# Minibinder substitutions against 5-hydroxyisourate hydrolase

A tyrosine in the C-terminal tail of 5-hydroxyisourate hydrolase offers its aromatic ring at one side of the site studied here. The site continues across a leucine-rich patch of strands to a loop made mostly of small residues. The binder is a helical miniprotein of 71 residues. All structures here are computed, and the effect of each substitution is deduced from the predicted quality of the interface rather than measured.

Target sequence: MGRLTTHVLDTAAGTPGKGMSVTLHKIVDNRRETLKTVVTNHDGRCDQPLLEGADFAVGVYELEFAAGDYFRAQGTQLPEPAFLDVVPLRFGIADVNAHYHVPLLVSPWSYSTYRGS

Starting binder sequence: SRRRLARLFRREANSGSENALPLAALVQIAIQQGFEGAERFYRKARKYYKNDPKALAELDRVFREIRGILQ

In silico complex, binder last:
Amino acid sequence: MGRLTTHVLDTAAGTPGKGMSVTLHKIVDNRRETLKTVVTNHDGRCDQPLLEGADFAVGVYELEFAAGDYFRAQGTQLPEPAFLDVVPLRFGIADVNAHYHVPLLVSPWSYSTYRGS
Amino acid sequence: SRRRLARLFRREANSGSENALPLAALVQIAIQQGFEGAERFYRKARKYYKNDPKALAELDRVFREIRGILQ
């Protein structure tokens, strides 16, 4: 049975992104339907999969990572507006039997993702 | 070489290790910022994982591979 997970690494500090707010949306008719907001744990992960079981379905989704708030809470000086504040990752789930791992590598000046395992 | 680093990145990103993300990050930083950037990240990551012998061994192994590719 498939599931959606994420993992945040603070590449400026070289540590997991503990305490980052992550909001999951489903995209329906080109609009965001917010499903949940969670906060990353000490490992930069979510304590539960973001989607699993009956909620894990084919569709287009978006994760929004509150990176600016995270870096400000760490004491990082950011410009106004921040270069990276809310970082969006839009992706598709096509296979309900697959694990979708969508990590975030983030610093105040860059971010990246890939489909992990 | 860029091709060798790309192959290393895919291996670490898809390894299934609980430390896959910091290992993949180390390689990606090497691709983007060269050896100096990779070394800075490596030192910070080693501090964080100082009490995790498995993570340290994985970081050290991947960093040695990066060094072998870039130097």
């Amino acid at each position: 049975m498939g599931r959606l997970t994420t993992h945040v690494l603070d590449t400026a500090a070289g540590t997991p992104g503990k305490g980052m707010s992550v909001t999951l949306h489903k995209i329906v008719d080109n609009r965001r339907e917010t499903l949940k907001t969670v906060v990353t744990n000490h490992d930069g992960r979510c304590d539960q999969p973001l989607l699993e079981g009956a909620d894990f379905a084919v569709g287009v989704y978006e994760l929004e990572f509150a990176a600016g708030d995270y870096f400000r809470a760490q004491g990082t000086q950011l410009p106004e507006p921040a270069f990276l504040d809310v970082v969006p990752l839009r992706f598709g789930i096509a296979d309900v039997n697959a694990h979708y791992h969508v990590p975030l590598l983030v610093s105040p000046w860059s971010y990246s993702t890939y489909r992990g395992s | 070489s860029r091709r060798r680093l790309a192959r290393l990145f895919r291996r670490e990103a898809n390894s299934g290790s609980e430390n896959a993300l910091p290992l993949a990050a180390l390689v990606q930083i090497a691709i983007q910022q060269g050896f100096e950037g990779a070394e800075r990240f490596y030192r910070k990551a080693r501090k964080y994982y100082k009490n995790d012998p498995k993570a340290l061994a994985e970081l050290d192994r991947v960093f040695r591979e990066i060094r072998g590719i870039l130097q």

In the starting model, binder residues F9 and A13 of helix 1 and A24 of helix 2 gather around the target tyrosine, Y114. Helix 2 also covers the target's strands at L9 and L105, while helix 3 follows the target from T11 to P16. Each mutant is made from the working design, meaning the best design up to that point, and is compared with it.

## 1. Y49H

With Y49H in binder helix 3, predicted binding is improved. The tyrosine only grazes target P16, and the histidine has no consistent partner on the target. A smaller, more polar ring may sit more comfortably at this edge of the interface, but the contacts do not explain the gain. Y49H enters the working design.

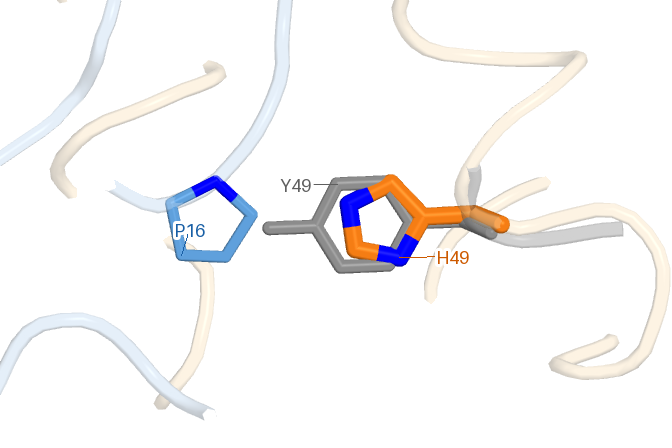
Close-up of binder Y49H with target P16, showing the old side chain in gray, the new one in orange and the target in blue. In every panel, a dashed line is a polar contact in that particular model; the description keeps to bonds found in a majority of the models.

## 2. L21I

L21I in helix 2 is predicted to destabilize the complex severely. The leucine lies in the middle of the site, against target H7, V8, L9, P103, L105 and Y114. The isoleucine holds none of these contacts, and the backbone hydrogen bond between binder E18 and target R45 also disappears. Isoleucine is the same size but branches closer to the backbone, and in this sequence context the change of shape appears to upset the docking. The working design keeps L21.

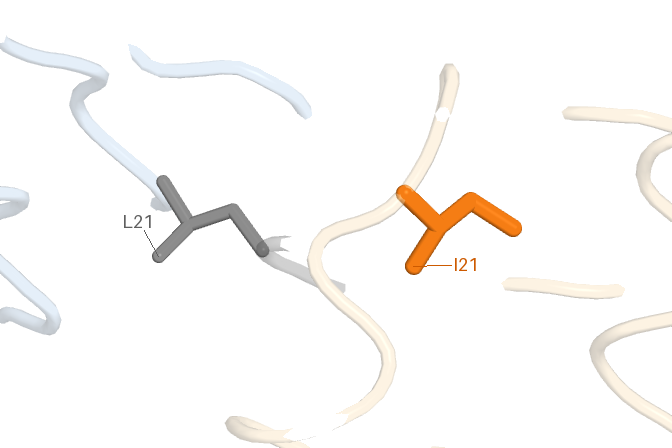
Close-up of binder L21I, with the earlier binder superimposed on the new pose and no target residue near enough to draw.

## 3. A25E

Predicted binding is greatly reduced by A25E in helix 2. The alanine rests its methyl group on target L105, whereas the mutant cannot be placed reliably enough to assign contacts. A likely reason is that a longer, charged side chain finds too little room and too little water against this nonpolar surface. A25 stays.

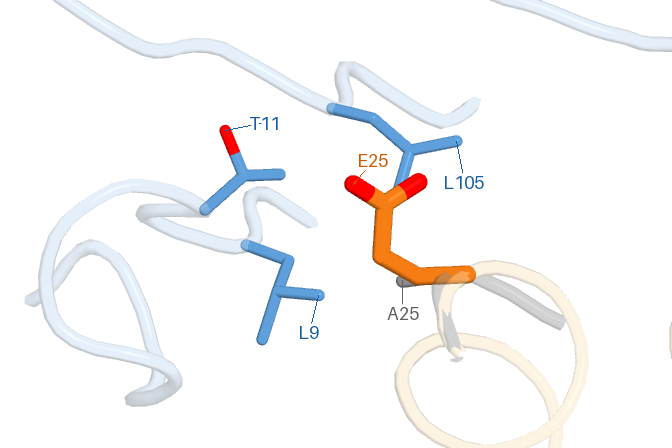
Close-up of binder A25E with target L9, T11 and L105.

## 4. A45M

A45M in helix 3 leaves predicted binding essentially unchanged. The alanine just reaches target G14, and the methionine settles against it more fully. Glycine offers only backbone surface, so the added contact may do no more than repay the cost of ordering a flexible side chain. The substitution is not carried forward.

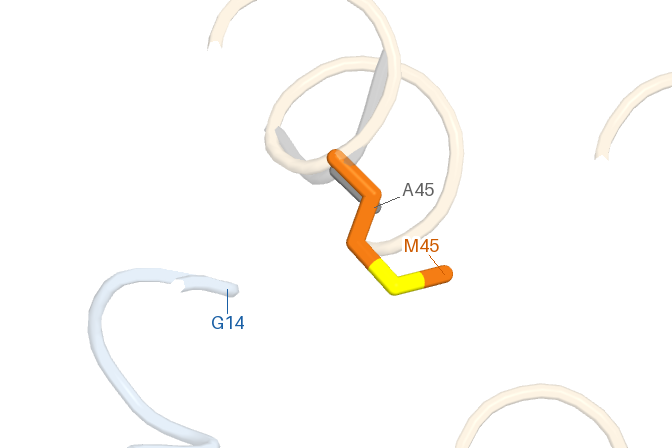
Close-up of binder A45M with target G14.

## 5. Y48A

Y48A in helix 3 is computed to be unfavorable. The tyrosine lies across target T15 and P16, while the alanine retains only T15. Aromatic rings pair well with proline rings, and losing that pairing plausibly accounts for the cost. Y48 is retained.

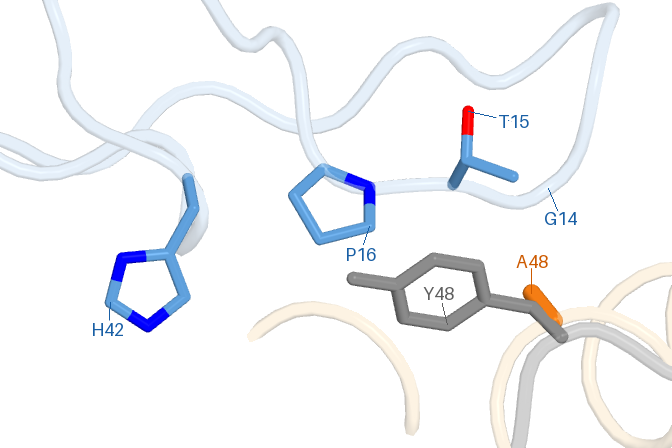
Close-up of binder Y48A with target G14, T15, P16 and H42.

## 6. P22W

P22W in helix 2 is predicted to stabilize the complex. The proline meets only target L9. Tryptophan keeps that contact and extends over target G14, T15 and P16, so this position now links the strand surface to the neighboring segment. The broad indole ring probably helps by burying surface that proline cannot reach. P22W joins Y49H in the working design.

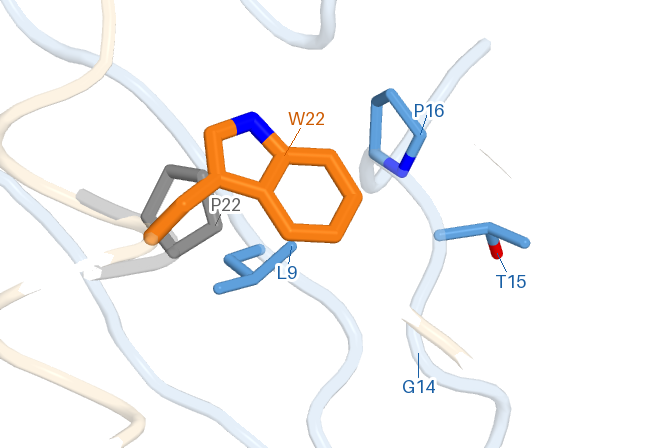
Close-up of binder P22W with target L9, G14, T15 and P16.

## 7. L70M

The computed effect of L70M in helix 4 is about neutral. Neither side chain is in lasting contact with the target, and an exchange of similar hydrophobic residues outside the interface would be expected to matter little. The working design keeps L70.

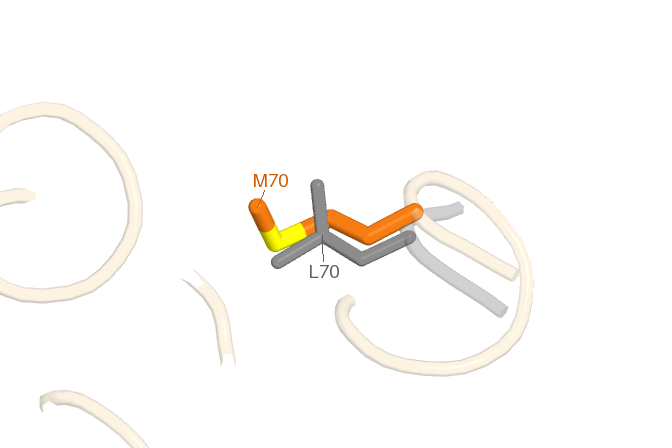
Close-up of binder L70M, with no target residue near enough to draw.

## 8. Y48I

With Y48I in helix 3, predicted binding is sharply reduced. Where the tyrosine sits firmly on target T15 and P16, the isoleucine merely brushes G14 and T15. As with alanine, the contact with P16 is gone. Hydrophobic character alone therefore seems insufficient, and a branched side chain may be a poor match for a surface that suits a long, flat one. Y48 stays in place.

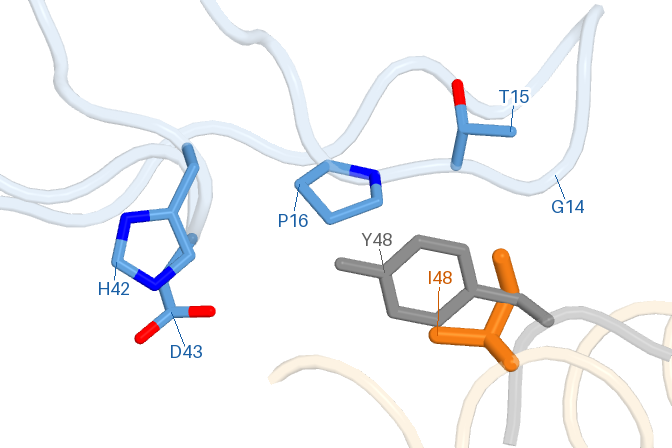
Close-up of binder Y48I with target G14, T15, P16, H42 and D43.

## 9. K44F

K44F in helix 3 is computed to be strongly unfavorable. The lysine donates a hydrogen bond to the backbone of target A12. Phenylalanine cannot do so and only skims target A12, A13 and G14, while binder Y48 loses its contact with target T15. This loop has little side-chain surface to offer a ring, and the polar link to its backbone may help hold helix 3 in position. K44 is kept.

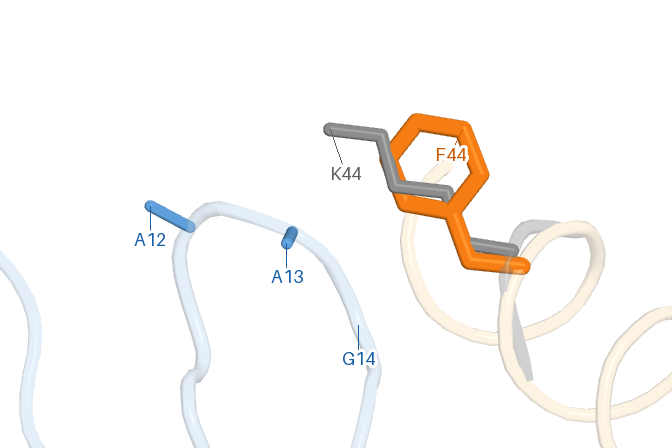
Close-up of binder K44F with target A12, A13 and G14.

## 10. W22K

W22K in helix 2 is predicted to destabilize the complex. Lysine still touches target L9 but gives up G14, T15 and P16, leaving the same reach that proline had. Elsewhere, the backbone hydrogen bond between binder N14 and target S117 is lost. The result supports the idea that position 22 benefits from a broad face, which a slender, charged chain lacks. W22 remains.

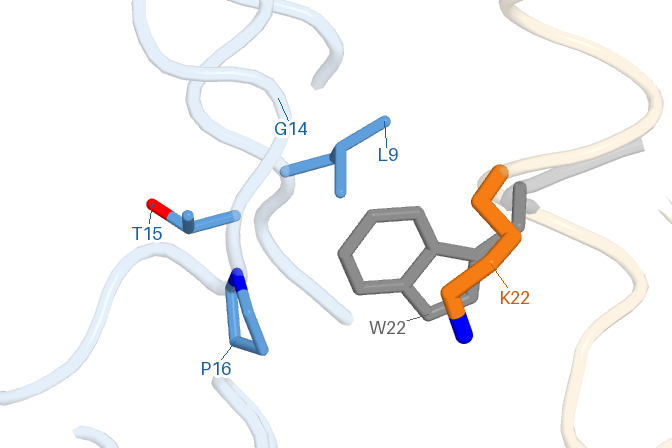
Close-up of binder W22K with target L9, G14, T15 and P16.

## 11. A13L

Predicted binding is reduced by A13L in helix 1. Both side chains lie against target Y114, but the leucine disturbs contacts around it. Binder N14 loses its backbone hydrogen bond to target S117, binder L21 leaves target V8, and binder A24 leaves Y114. The extra bulk probably wedges apart a closely fitted region. The working design keeps A13.

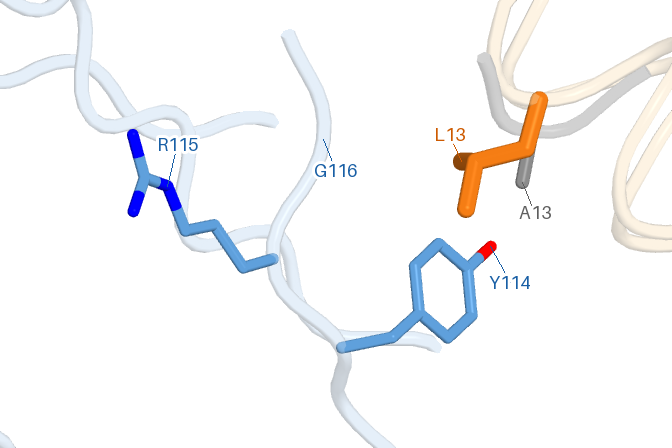
Close-up of binder A13L with target Y114, R115 and G116.

## 12. L21I

L21I, now made in the P22W/Y49H working design, is computed to be favorable. The isoleucine takes over the leucine's contacts with target H7, V8, L9, P103 and L105, giving up only Y114.

The only sequence difference from mutant 2, where the same substitution was very costly, is P22W. The tryptophan may steady the docking enough for isoleucine to settle onto the strands, although the contacts do not show why it then surpasses leucine. A result obtained in one background need not hold once a neighbor changes. L21I is adopted.

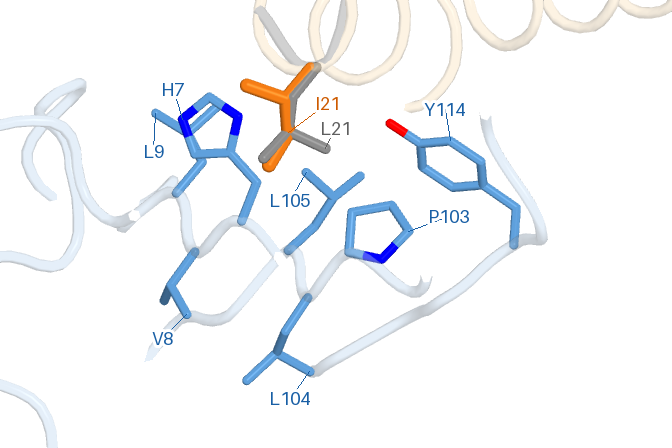
Close-up of binder L21I with target H7, V8, L9, P103, L104, L105 and Y114.

## 13. E18Q

With E18Q, in the loop between binder helices 1 and 2, predicted binding is about the same. Both residues form a backbone hydrogen bond with target R45. An acidic residue near an arginine might suggest an important salt bridge, but the negative charge appears to contribute little here. E18 stays.

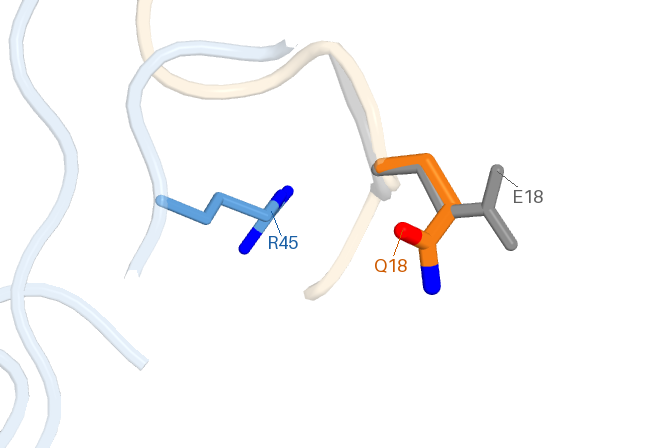
Close-up of binder E18Q with target R45.

## 14. A20L

A20L in helix 2 is predicted to destabilize the complex greatly. The alanine makes only glancing contact with target Y114, while the leucine presses against it, and a new hydrogen bond joins the backbones of binder A13 and target S117. These added contacts do not explain the loss. Crowding near the target's tail is one possibility. A20 is retained.

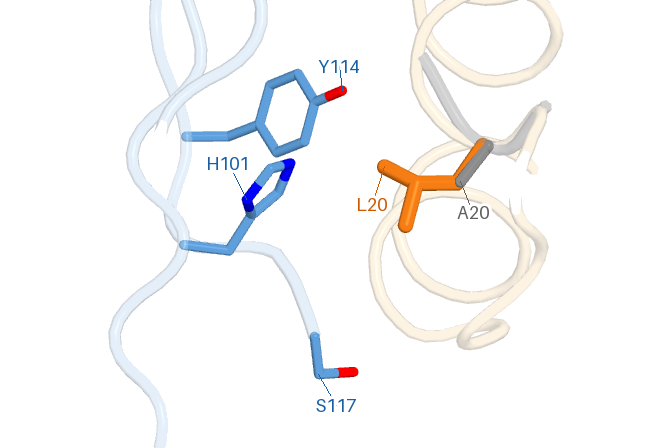
Close-up of binder A20L with target H101, Y114 and S117.

## 15. A13S

A13S in helix 1 makes no appreciable difference to predicted binding. Serine sits against target Y114 just as alanine does. Taken with the leucine mutant, this suggests that small size matters more than hydrophobicity at position 13. The substitution is not taken up.

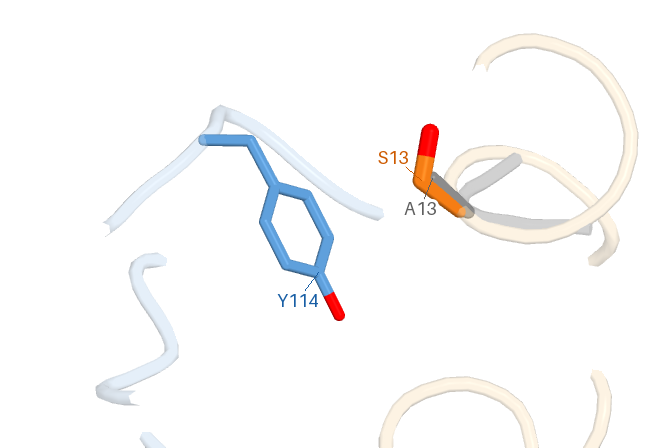
Close-up of binder A13S with target Y114.

## 16. W22F

Predicted binding is effectively unchanged by W22F in helix 2. Phenylalanine keeps target L9, T15 and P16 but not G14, and binder K44 gains a contact with target A13. The smaller aromatic ring seems sufficient to span from L9 to P16, which neither proline nor lysine does. The working design keeps W22.

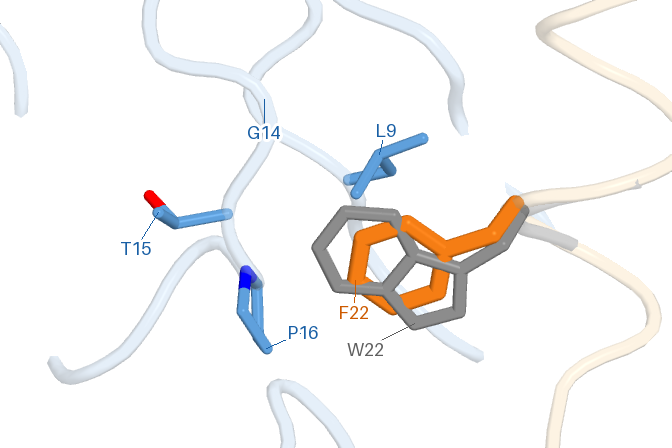
Close-up of binder W22F with target L9, G14, T15 and P16.

## The resulting design

The best design overall is mutant 12, which carries L21I/P22W/Y49H. Its predicted binding is greatly improved over that of the starting binder, and its interface is modelled with confidence.

Final binder sequence: SRRRLARLFRREANSGSENAIWLAALVQIAIQQGFEGAERFYRKARKYHKNDPKALAELDRVFREIRGILQ

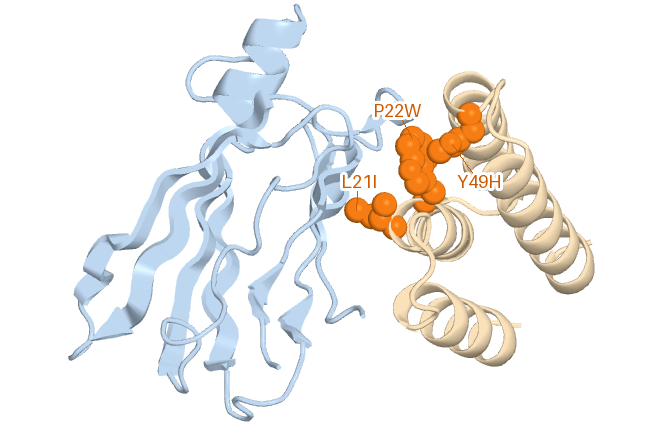
The whole final complex, with the target in pale blue, the binder in pale orange and the side chains of L21I/P22W/Y49H as orange spheres.

## What this target wants from a binder

The predictions favor a hydrophobic center on binder helix 2. Position 21 places an aliphatic side chain on target H7, V8, L9, P103 and L105, with isoleucine preferred alongside W22 and leucine strongly preferred alongside P22. Position 22 does best with an aromatic ring, tryptophan or phenylalanine, that reaches from target L9 to T15 and P16.

On helix 3, the models favor tyrosine at position 48 to cover target T15 and P16, and lysine at position 44 to hydrogen bond to the backbone of target A12. Histidine is preferred to tyrosine at position 49, for reasons the contacts leave open. Around target Y114, small binder residues fare best at the positions tested: alanine or serine at 13, and alanine at 20. Binder position 18 keeps its backbone hydrogen bond with target R45 as either glutamate or glutamine. The final model also has hydrogen bonds from binder N14 and G16 to target S117 and from binder Q28 to target S112, though no mutant tests those positions.

The predictions argue against leucine's bulk at binder positions 13 and 20, a glutamate at 25 facing target L105, loss of the ring at 22 or 48, and trading the hydrogen bond at 44 for a nonpolar ring.